Biochemist: The target is pyridoxamine 5'-phosphate oxidase from Burkholderiaceae: MQTIDETAGNESIFKDSPGNPITAVRAWFAHAIAQNASEPGVMALATVSADGVPSSRIIQVLEVRDEGFVFATHAHSPKGRDIAATGWASGVFYWRETKRQVIVTGKVTLLPEEESDSLWESRPHESHAMSTVSRQSAPLEDERALADEIELVGRSASLARPQGWVGYIVRPTVLEFWEFSPDRIYKRLRYENAAGAWSNQRLQP

The starting design is an 82-residue minibinder: MRRDDEGLTPAQRRRREELRRKLEELIKEVEEFIKENPISEEVIEYFEALADRIKKSKDGDYERQIWQVKLIFERIEDSAKR

Structure prediction before any mutation:
Amino acid sequence: MQTIDETAGNESIFKDSPGNPITAVRAWFAHAIAQNASEPGVMALATVSADGVPSSRIIQVLEVRDEGFVFATHAHSPKGRDIAATGWASGVFYWRETKRQVIVTGKVTLLPEEESDSLWESRPHESHAMSTVSRQSAPLEDERALADEIELVGRSASLARPQGWVGYIVRPTVLEFWEFSPDRIYKRLRYENAAGAWSNQRLQP
Amino acid sequence: MRRDDEGLTPAQRRRREELRRKLEELIKEVEEFIKENPISEEVIEYFEALADRIKKSKDGDYERQIWQVKLIFERIEDSAKR
């Protein structure tokens, strides 16, 4: 089976760049999945507090839409509070198996309640119990009691979405594609959105 | 019946079976779409690689598998627009 360089090099986004970078994102996601990349939808997401202090964590991207990347979390978590205060995030997908990165900078907005309900319904039932019981990022006082409560709540046939569990969308203003090259001229393509129009340029490594 | 009783409640077991059925239906939907549309061989190979891994997998991480199939299906749909 041929690897990344044969597929990417012949129909490479670096030589024939799509006008819409989301097309390139989907192509790279599909390739990562096909190559059995570990957790290909996981993004390291950085947010910034009202005081300008950055923090980061791993999030699972639930959907890739034309307008951006969808995830869900608790609005009262540190990342949720940062988003409410400053509205920006930066994230990175790194697929070590394909030696590729996608870097995102964008504004983060809250999804409508109906869409948050749909995201909730798409999550596994085991996730529902934990999300209902746990107060994300709060001190853990009694791990056994928490586990028991999650198990008990998880016996319910259906759990309603907690008000604080909400969907967000990262709307990129920058998308940058990075790919390893054995000649050390690493391939970089940066897209910027200005007034709803994408432009792109190659960058030096 | 020799079921592995992993400590799932009846509700949890029903949900797990529902997800497995949804995954199987989604895979069939992708297969039918490929038959009816001009999809590049490269993208078909992506789907086949994933489908083969799902078929061989015992662990039943159905939510992750559904997510992966949906993402590749979106790539397949992009291919059909060419």

Where do they meet?

Structural biologist: Mainly along the target helix bearing Arg26, Ala30, Ile33 and Ala34, and the neighbouring strand around Leu62, which the binder's second and third helices cover. Its first helix reaches the target near Pro124. The structures and binding outcomes are all predictions, with no experimental measurements behind them. Each candidate is compared with the reference, the best design so far.

Biochemist: What does Arg53→His do in the binder's second helix?

Structural biologist: It is expected to hurt badly. Arg53 hydrogen-bonds to the target's Asn36 and to the backbone of Ile33 and Ala34. With histidine, no reliable binding arrangement emerges. Its shorter side chain probably cannot reach the same partners.

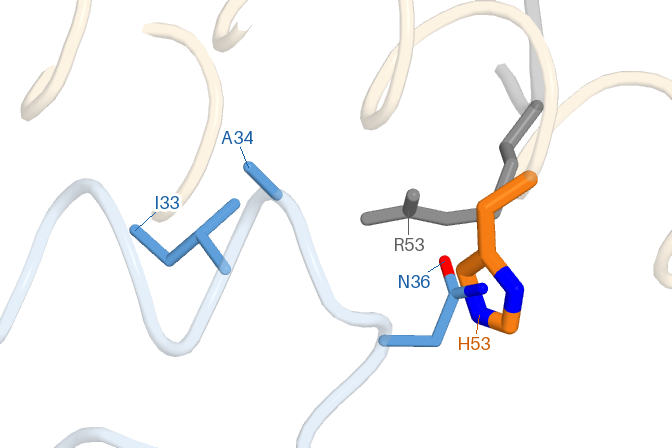
Arg53→His near target Ile33, Ala34 and Asn36, with the old side chain gray, the new one orange and target residues blue. Here and below, any dashes link polar atoms that lie close in one sampled model; the discussion ignores those that don't recur across predictions.

Biochemist: What about Tyr46→Val in the second helix, with Glu63→Leu, Arg64→His and Trp67→Val in the third?

Structural biologist: Computed binding drops sharply, and the binder's placement becomes uncertain. In the reference, Tyr46 covers target Ala30, His31 and Ala34. Trp67 lies against target Phe29, Pro40, Gly41 and Leu62 and hydrogen-bonds to the backbone of Val61 and Leu62. Binder Glu63 touches target Pro124, while Arg64 has no steady partner. Losing both aromatic rings is a plausible cause, but the mutations cannot be judged separately.

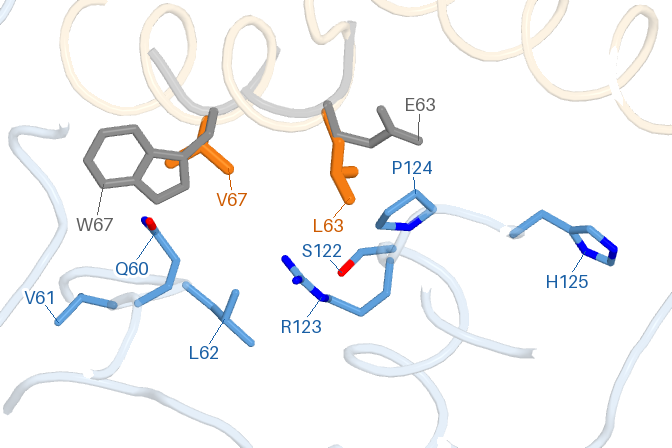
Trp67→Val and Glu63→Leu laid onto the earlier design's pose, near target Val61, Leu62 and Pro124.

Biochemist: And Leu71→Met, in the third helix?

Structural biologist: It is predicted to bind better and becomes the reference. Leucine touches target Phe29, Ile33 and Val64. Methionine keeps only Ile33, which the binder's Trp67 now reaches too. Perhaps the flexible, unbranched chain lets its neighbour settle more comfortably, though the contacts alone do not explain the gain.

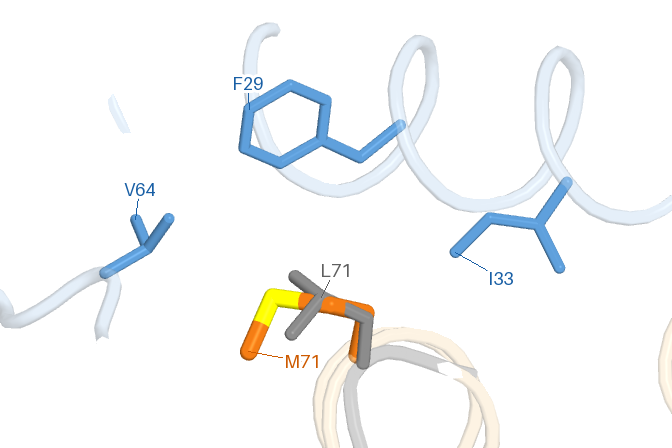
Leu71→Met beside target Phe29, Ile33 and Val64.

Biochemist: How do Gln12→Asn, Leu50→Val, Trp67→Met and Ile72→Trp fare together, across all three helices?

Structural biologist: They come out far behind in the prediction, with no dependable model of the complex. Gln12 has no steady contact to lose, but Leu50, Trp67 and Ile72 all surround target Ile33. Methionine lacks tryptophan's hydrogen-bonding ring, valine shortens position 50, and tryptophan may crowd position 72. Any of these could contribute.

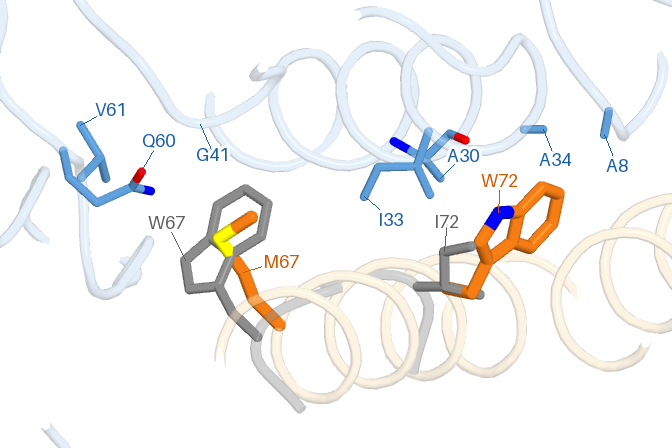
Trp67→Met and Ile72→Trp near target Ala30, Ile33, Gly41 and Val61.

Biochemist: What happens with Glu74→Asp, in the third helix?

Structural biologist: Computed binding goes up, so this is carried forward. Glutamate forms a salt bridge with target Arg26, whereas the shorter aspartate only grazes Arg26 and Val64. That leaves the gain unexplained, but it suggests this salt bridge is dispensable.

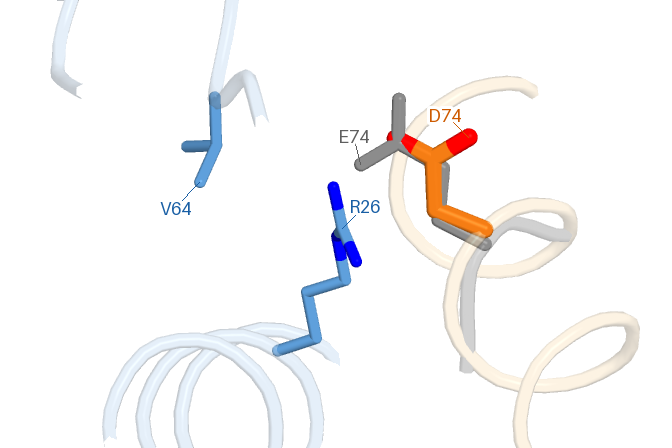
Glu74→Asp beside target Arg26 and Val64.

Biochemist: And the binder's Glu63→Ala, earlier in that helix?

Structural biologist: Predicted binding is about the same, and the reference stays. Alanine rests against target Pro124 as glutamate does. The binder's Leu19 also reaches Pro124 now, and Arg15 gains a hydrogen bond to the backbone of target Arg123. The acidic group appears to add little here.

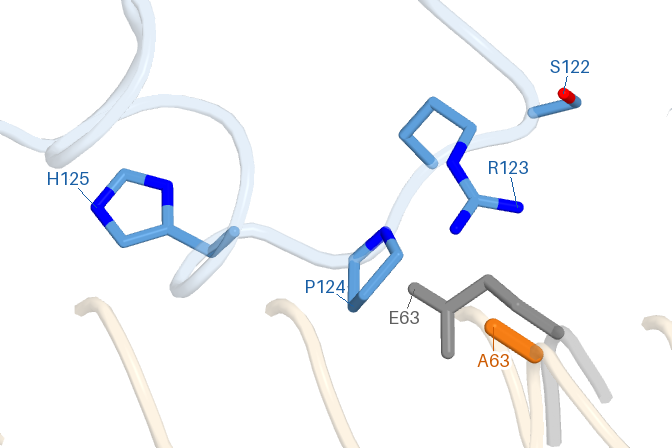
Glu63→Ala near target Arg123, Pro124 and His125.

Biochemist: What of Gln68→Lys, also in the third helix?

Structural biologist: It comes out level in the prediction and is not kept. Lysine retains glutamine's contact with target Ile33 and adds Pro40. Neither offers its charge a partner, which may be why the extra contact brings no clear benefit.

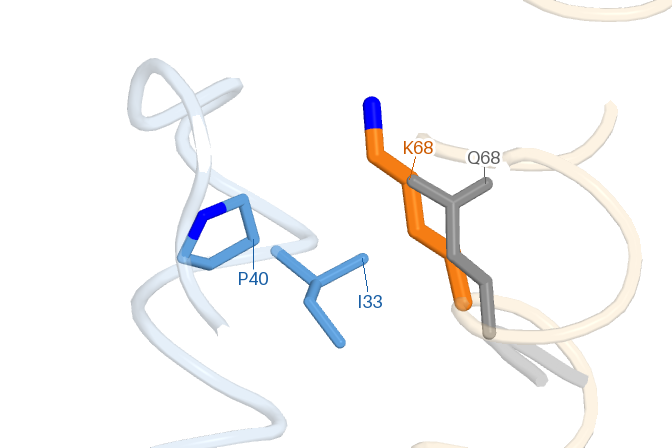
Gln68→Lys beside target Ile33 and Pro40.

Biochemist: Suppose Glu42→Arg, Tyr46→Leu and Ala49→Glu in the second helix come with Asp74→Tyr.

Structural biologist: That candidate is predicted to bind worse. Leu46 keeps target Ala30 and Ala34 but loses His31. Position 42 shifts from brushing target Ala8, Gly9 and Asn10 to lying against Thr7, while position 49 still only skims Ala34. Tyr74 makes fuller contact with target Arg26 and Val64. Reduced coverage at 46 may matter, but no single mutation can be blamed.

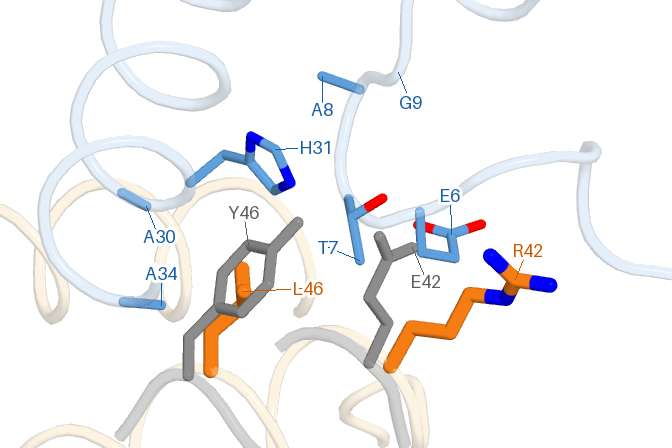
Tyr46→Leu and Glu42→Arg near target Thr7, Ala30, His31 and Ala34.

Biochemist: How about Arg15→Thr and Arg16→Phe in the first helix, with Ala49→Gly and Arg75→Leu?

Structural biologist: Together they are expected to hurt. Thr15 touches target Pro124 and His125 but lacks arginine's hydrogen bond to the Glu121 backbone. Position 16 still has no steady partner, and Gly49 loses its light touch on target Ala34. Leu75 adds target Arg26 to Ala27 and Ala30. Meanwhile, the binder's Arg53 loses its hydrogen bond to Asn36, and its Asp78 loses a salt bridge to Arg26. The added packing may not repay those polar losses.

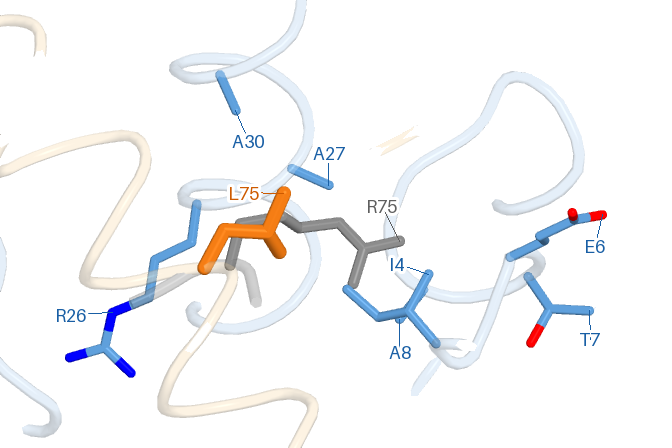
Arg75→Leu beside target Arg26, Ala27 and Ala30.

Biochemist: What does Tyr46→Ile do alone?

Structural biologist: Computed binding goes down. Isoleucine holds target Ala34 but gives up Ala30 and His31. The binder's Arg53 and Trp67 also lose hydrogen bonds to the backbone of target Ala34 and Leu62, respectively. Small alanines leave the target helix fairly flat here, and a broad ring probably covers it better than a compact, branched chain.

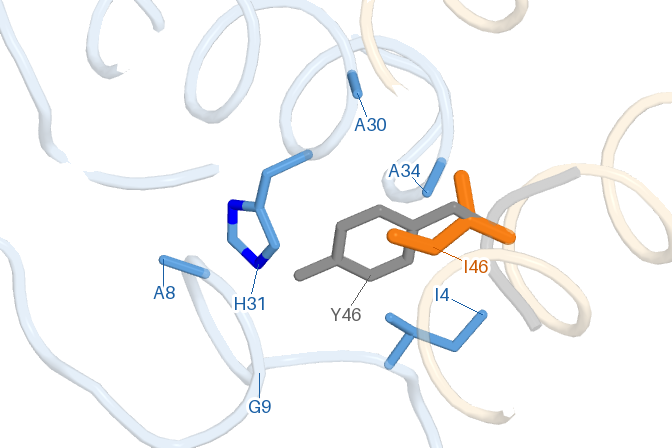
Tyr46→Ile near target Ala30, His31 and Ala34.

Biochemist: And Asp74→Leu?

Structural biologist: It comes out ahead in the prediction and becomes the reference. Leucine sits against target Arg26, which aspartate only grazes, and the binder's Met71 now reaches target Val64. Arginine has a hydrocarbon stem beneath its charged tip, so a nonpolar neighbour can plausibly suit it.

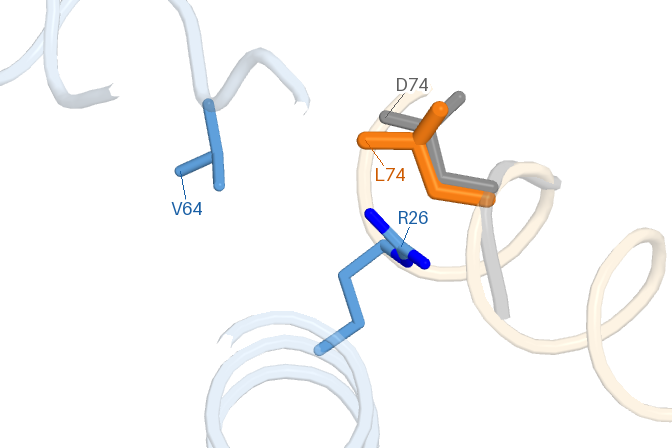
Asp74→Leu beside target Arg26 and Val64.

Biochemist: What follows from Arg53→Ile?

Structural biologist: It is predicted to bind worse. Isoleucine still touches target Asn36, and the binder's Ala49 moves against target Ala34, but arginine's hydrogen bonds are gone. Backbone oxygens near the end of a helix often need a donor, which arginine supplies and isoleucine cannot. Together with histidine's result, this suggests that both reach and hydrogen bonding matter.

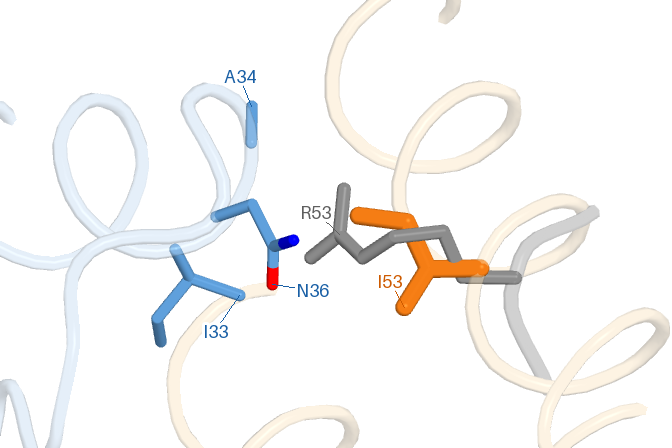
Arg53→Ile near target Ile33, Ala34 and Asn36.

Biochemist: And Leu74→Trp?

Structural biologist: Computed binding falls steeply. Tryptophan leaves target Arg26 and lies instead against the target's own Glu63 and Val64, on the strand. The ring may be too bulky for the space leucine occupies, so being hydrophobic does not seem to be enough.

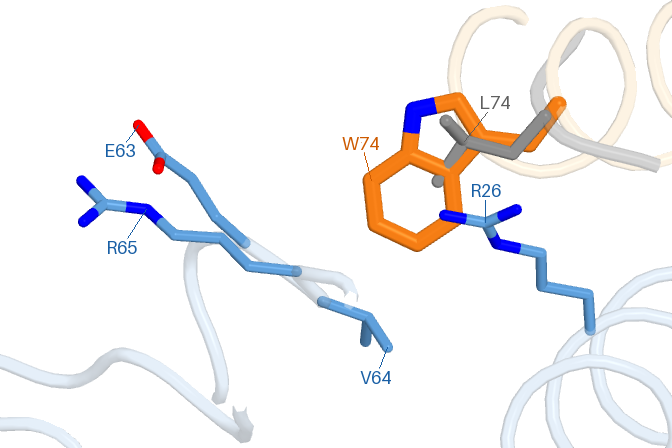
Leu74→Trp among target Arg26, Glu63 and Val64.

Biochemist: What about Arg3→Asn in the opening loop, with Glu42→Pro, Arg53→Met and Arg75→Leu?

Structural biologist: The combination is expected to hurt a great deal. Asn3 loses arginine's salt bridge to target Glu151, although it also removes a positive charge from near Arg155. Pro42 loses a faint contact with target Asn10. Met53 touches target Ala34 and Asn36 without arginine's hydrogen bonds, and Leu75 trades target Ala30 for Arg26. The binder's Ala49 gains Ala34, while Trp67 slips off Ile33. The result fits the other replacements of Arg53, but the blame may be shared.

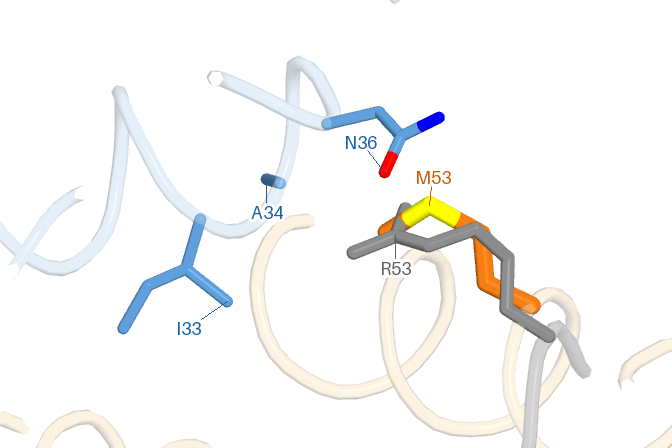
Arg53→Met near target Ile33, Ala34 and Asn36.

Biochemist: How does Ile72→Ala fare, in the third helix?

Structural biologist: It is predicted to bind far worse. Isoleucine fits against target Ala30 and Ile33, while alanine makes no steady contact. The binder's Trp67 also loses its hydrogen bond to the target's Leu62 backbone. Trimming this side chain probably leaves a gap that loosens the surrounding interface.

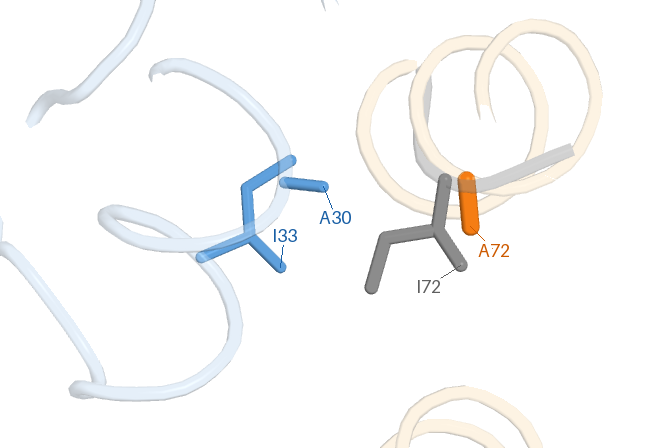
Ile72→Ala beside target Ala30 and Ile33.

Biochemist: And Gln12→Glu, in the first helix?

Structural biologist: Computed binding is essentially unchanged, so the reference stands. Glutamine only brushes target His125 and Gly154, and glutamate has no lasting contact. This position seems to contribute little with either.

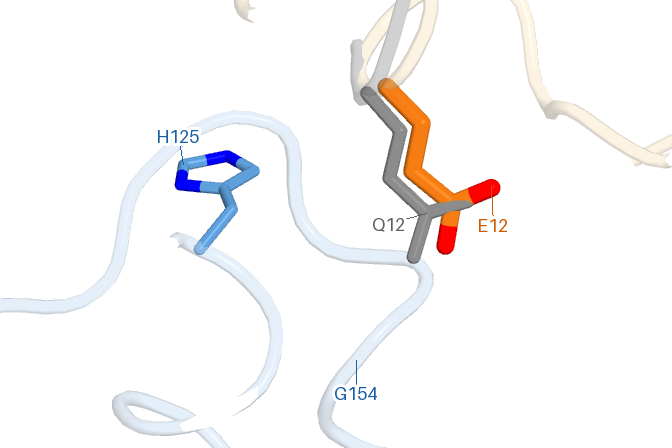
Gln12→Glu near target His125 and Gly154.

Biochemist: What happens with Leu19→Phe in the first helix, plus Tyr46→Trp, Glu63→Ala and Arg75→Ala?

Structural biologist: This candidate comes out ahead in the prediction, and all its mutations are kept. Phe19 meets target Arg123 and Pro124, where leucine has no steady contact. Trp46 retains tyrosine's partners and adds target Ala27. Ala63 stays against Pro124 while removing a negative charge from near target Glu126. Ala75 only skims target Arg26, Ala27 and Ala30, and the binder's Asp78 gains target Thr23. The larger rings are tempting explanations, especially as Glu63→Ala alone is neutral in an earlier reference, but neither is isolated.

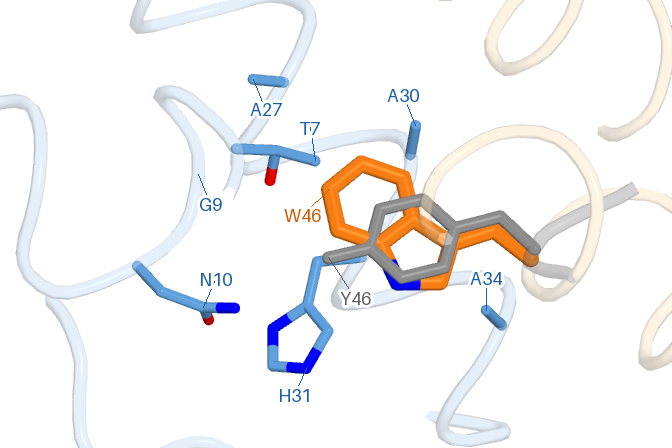
Tyr46→Trp beside target Ala27, Ala30, His31 and Ala34.

Biochemist: Which design is best overall?

Structural biologist: That last candidate, which is predicted to bind far better than the start and has a confidently modelled interface. It carries Leu19→Phe, Tyr46→Trp, Glu63→Ala, Leu71→Met, Glu74→Leu by way of aspartate, and Arg75→Ala.

Its sequence is: MRRDDEGLTPAQRRRREEFRRKLEELIKEVEEFIKENPISEEVIEWFEALADRIKKSKDGDYARQIWQVKMIFLAIEDSAKR

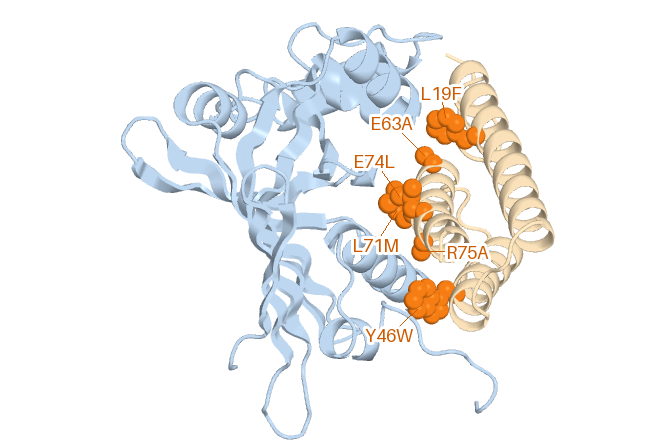
The whole final complex, with the target pale blue, the binder pale orange and side chains that differ from the start as orange spheres.

Biochemist: So what does this target want from a binder?

Structural biologist: The predictions favor close nonpolar packing around target Ala30 and Ile33, bordered by hydrogen bonds to the target's backbone. On the binder, that means a broad aromatic at 46, isoleucine at 72, methionine at 71 and arginine at 53. Leucine does best at 74, against target Arg26, leaving the salt bridge to the binder's Asp78. Trp67 and Leu50 look worth keeping, as does Arg15 for its bonds to the target's backbone, though they are only ever changed alongside other residues. Phe19 against target Pro124 has similarly indirect support, while positions 12, 63 and 68 tolerate the single changes tried.

The predictions argue against replacing Arg53 with a shorter or nonpolar residue, shrinking 46 or 72, and putting tryptophan at 74. An added contact or salt bridge does not by itself mean better computed binding.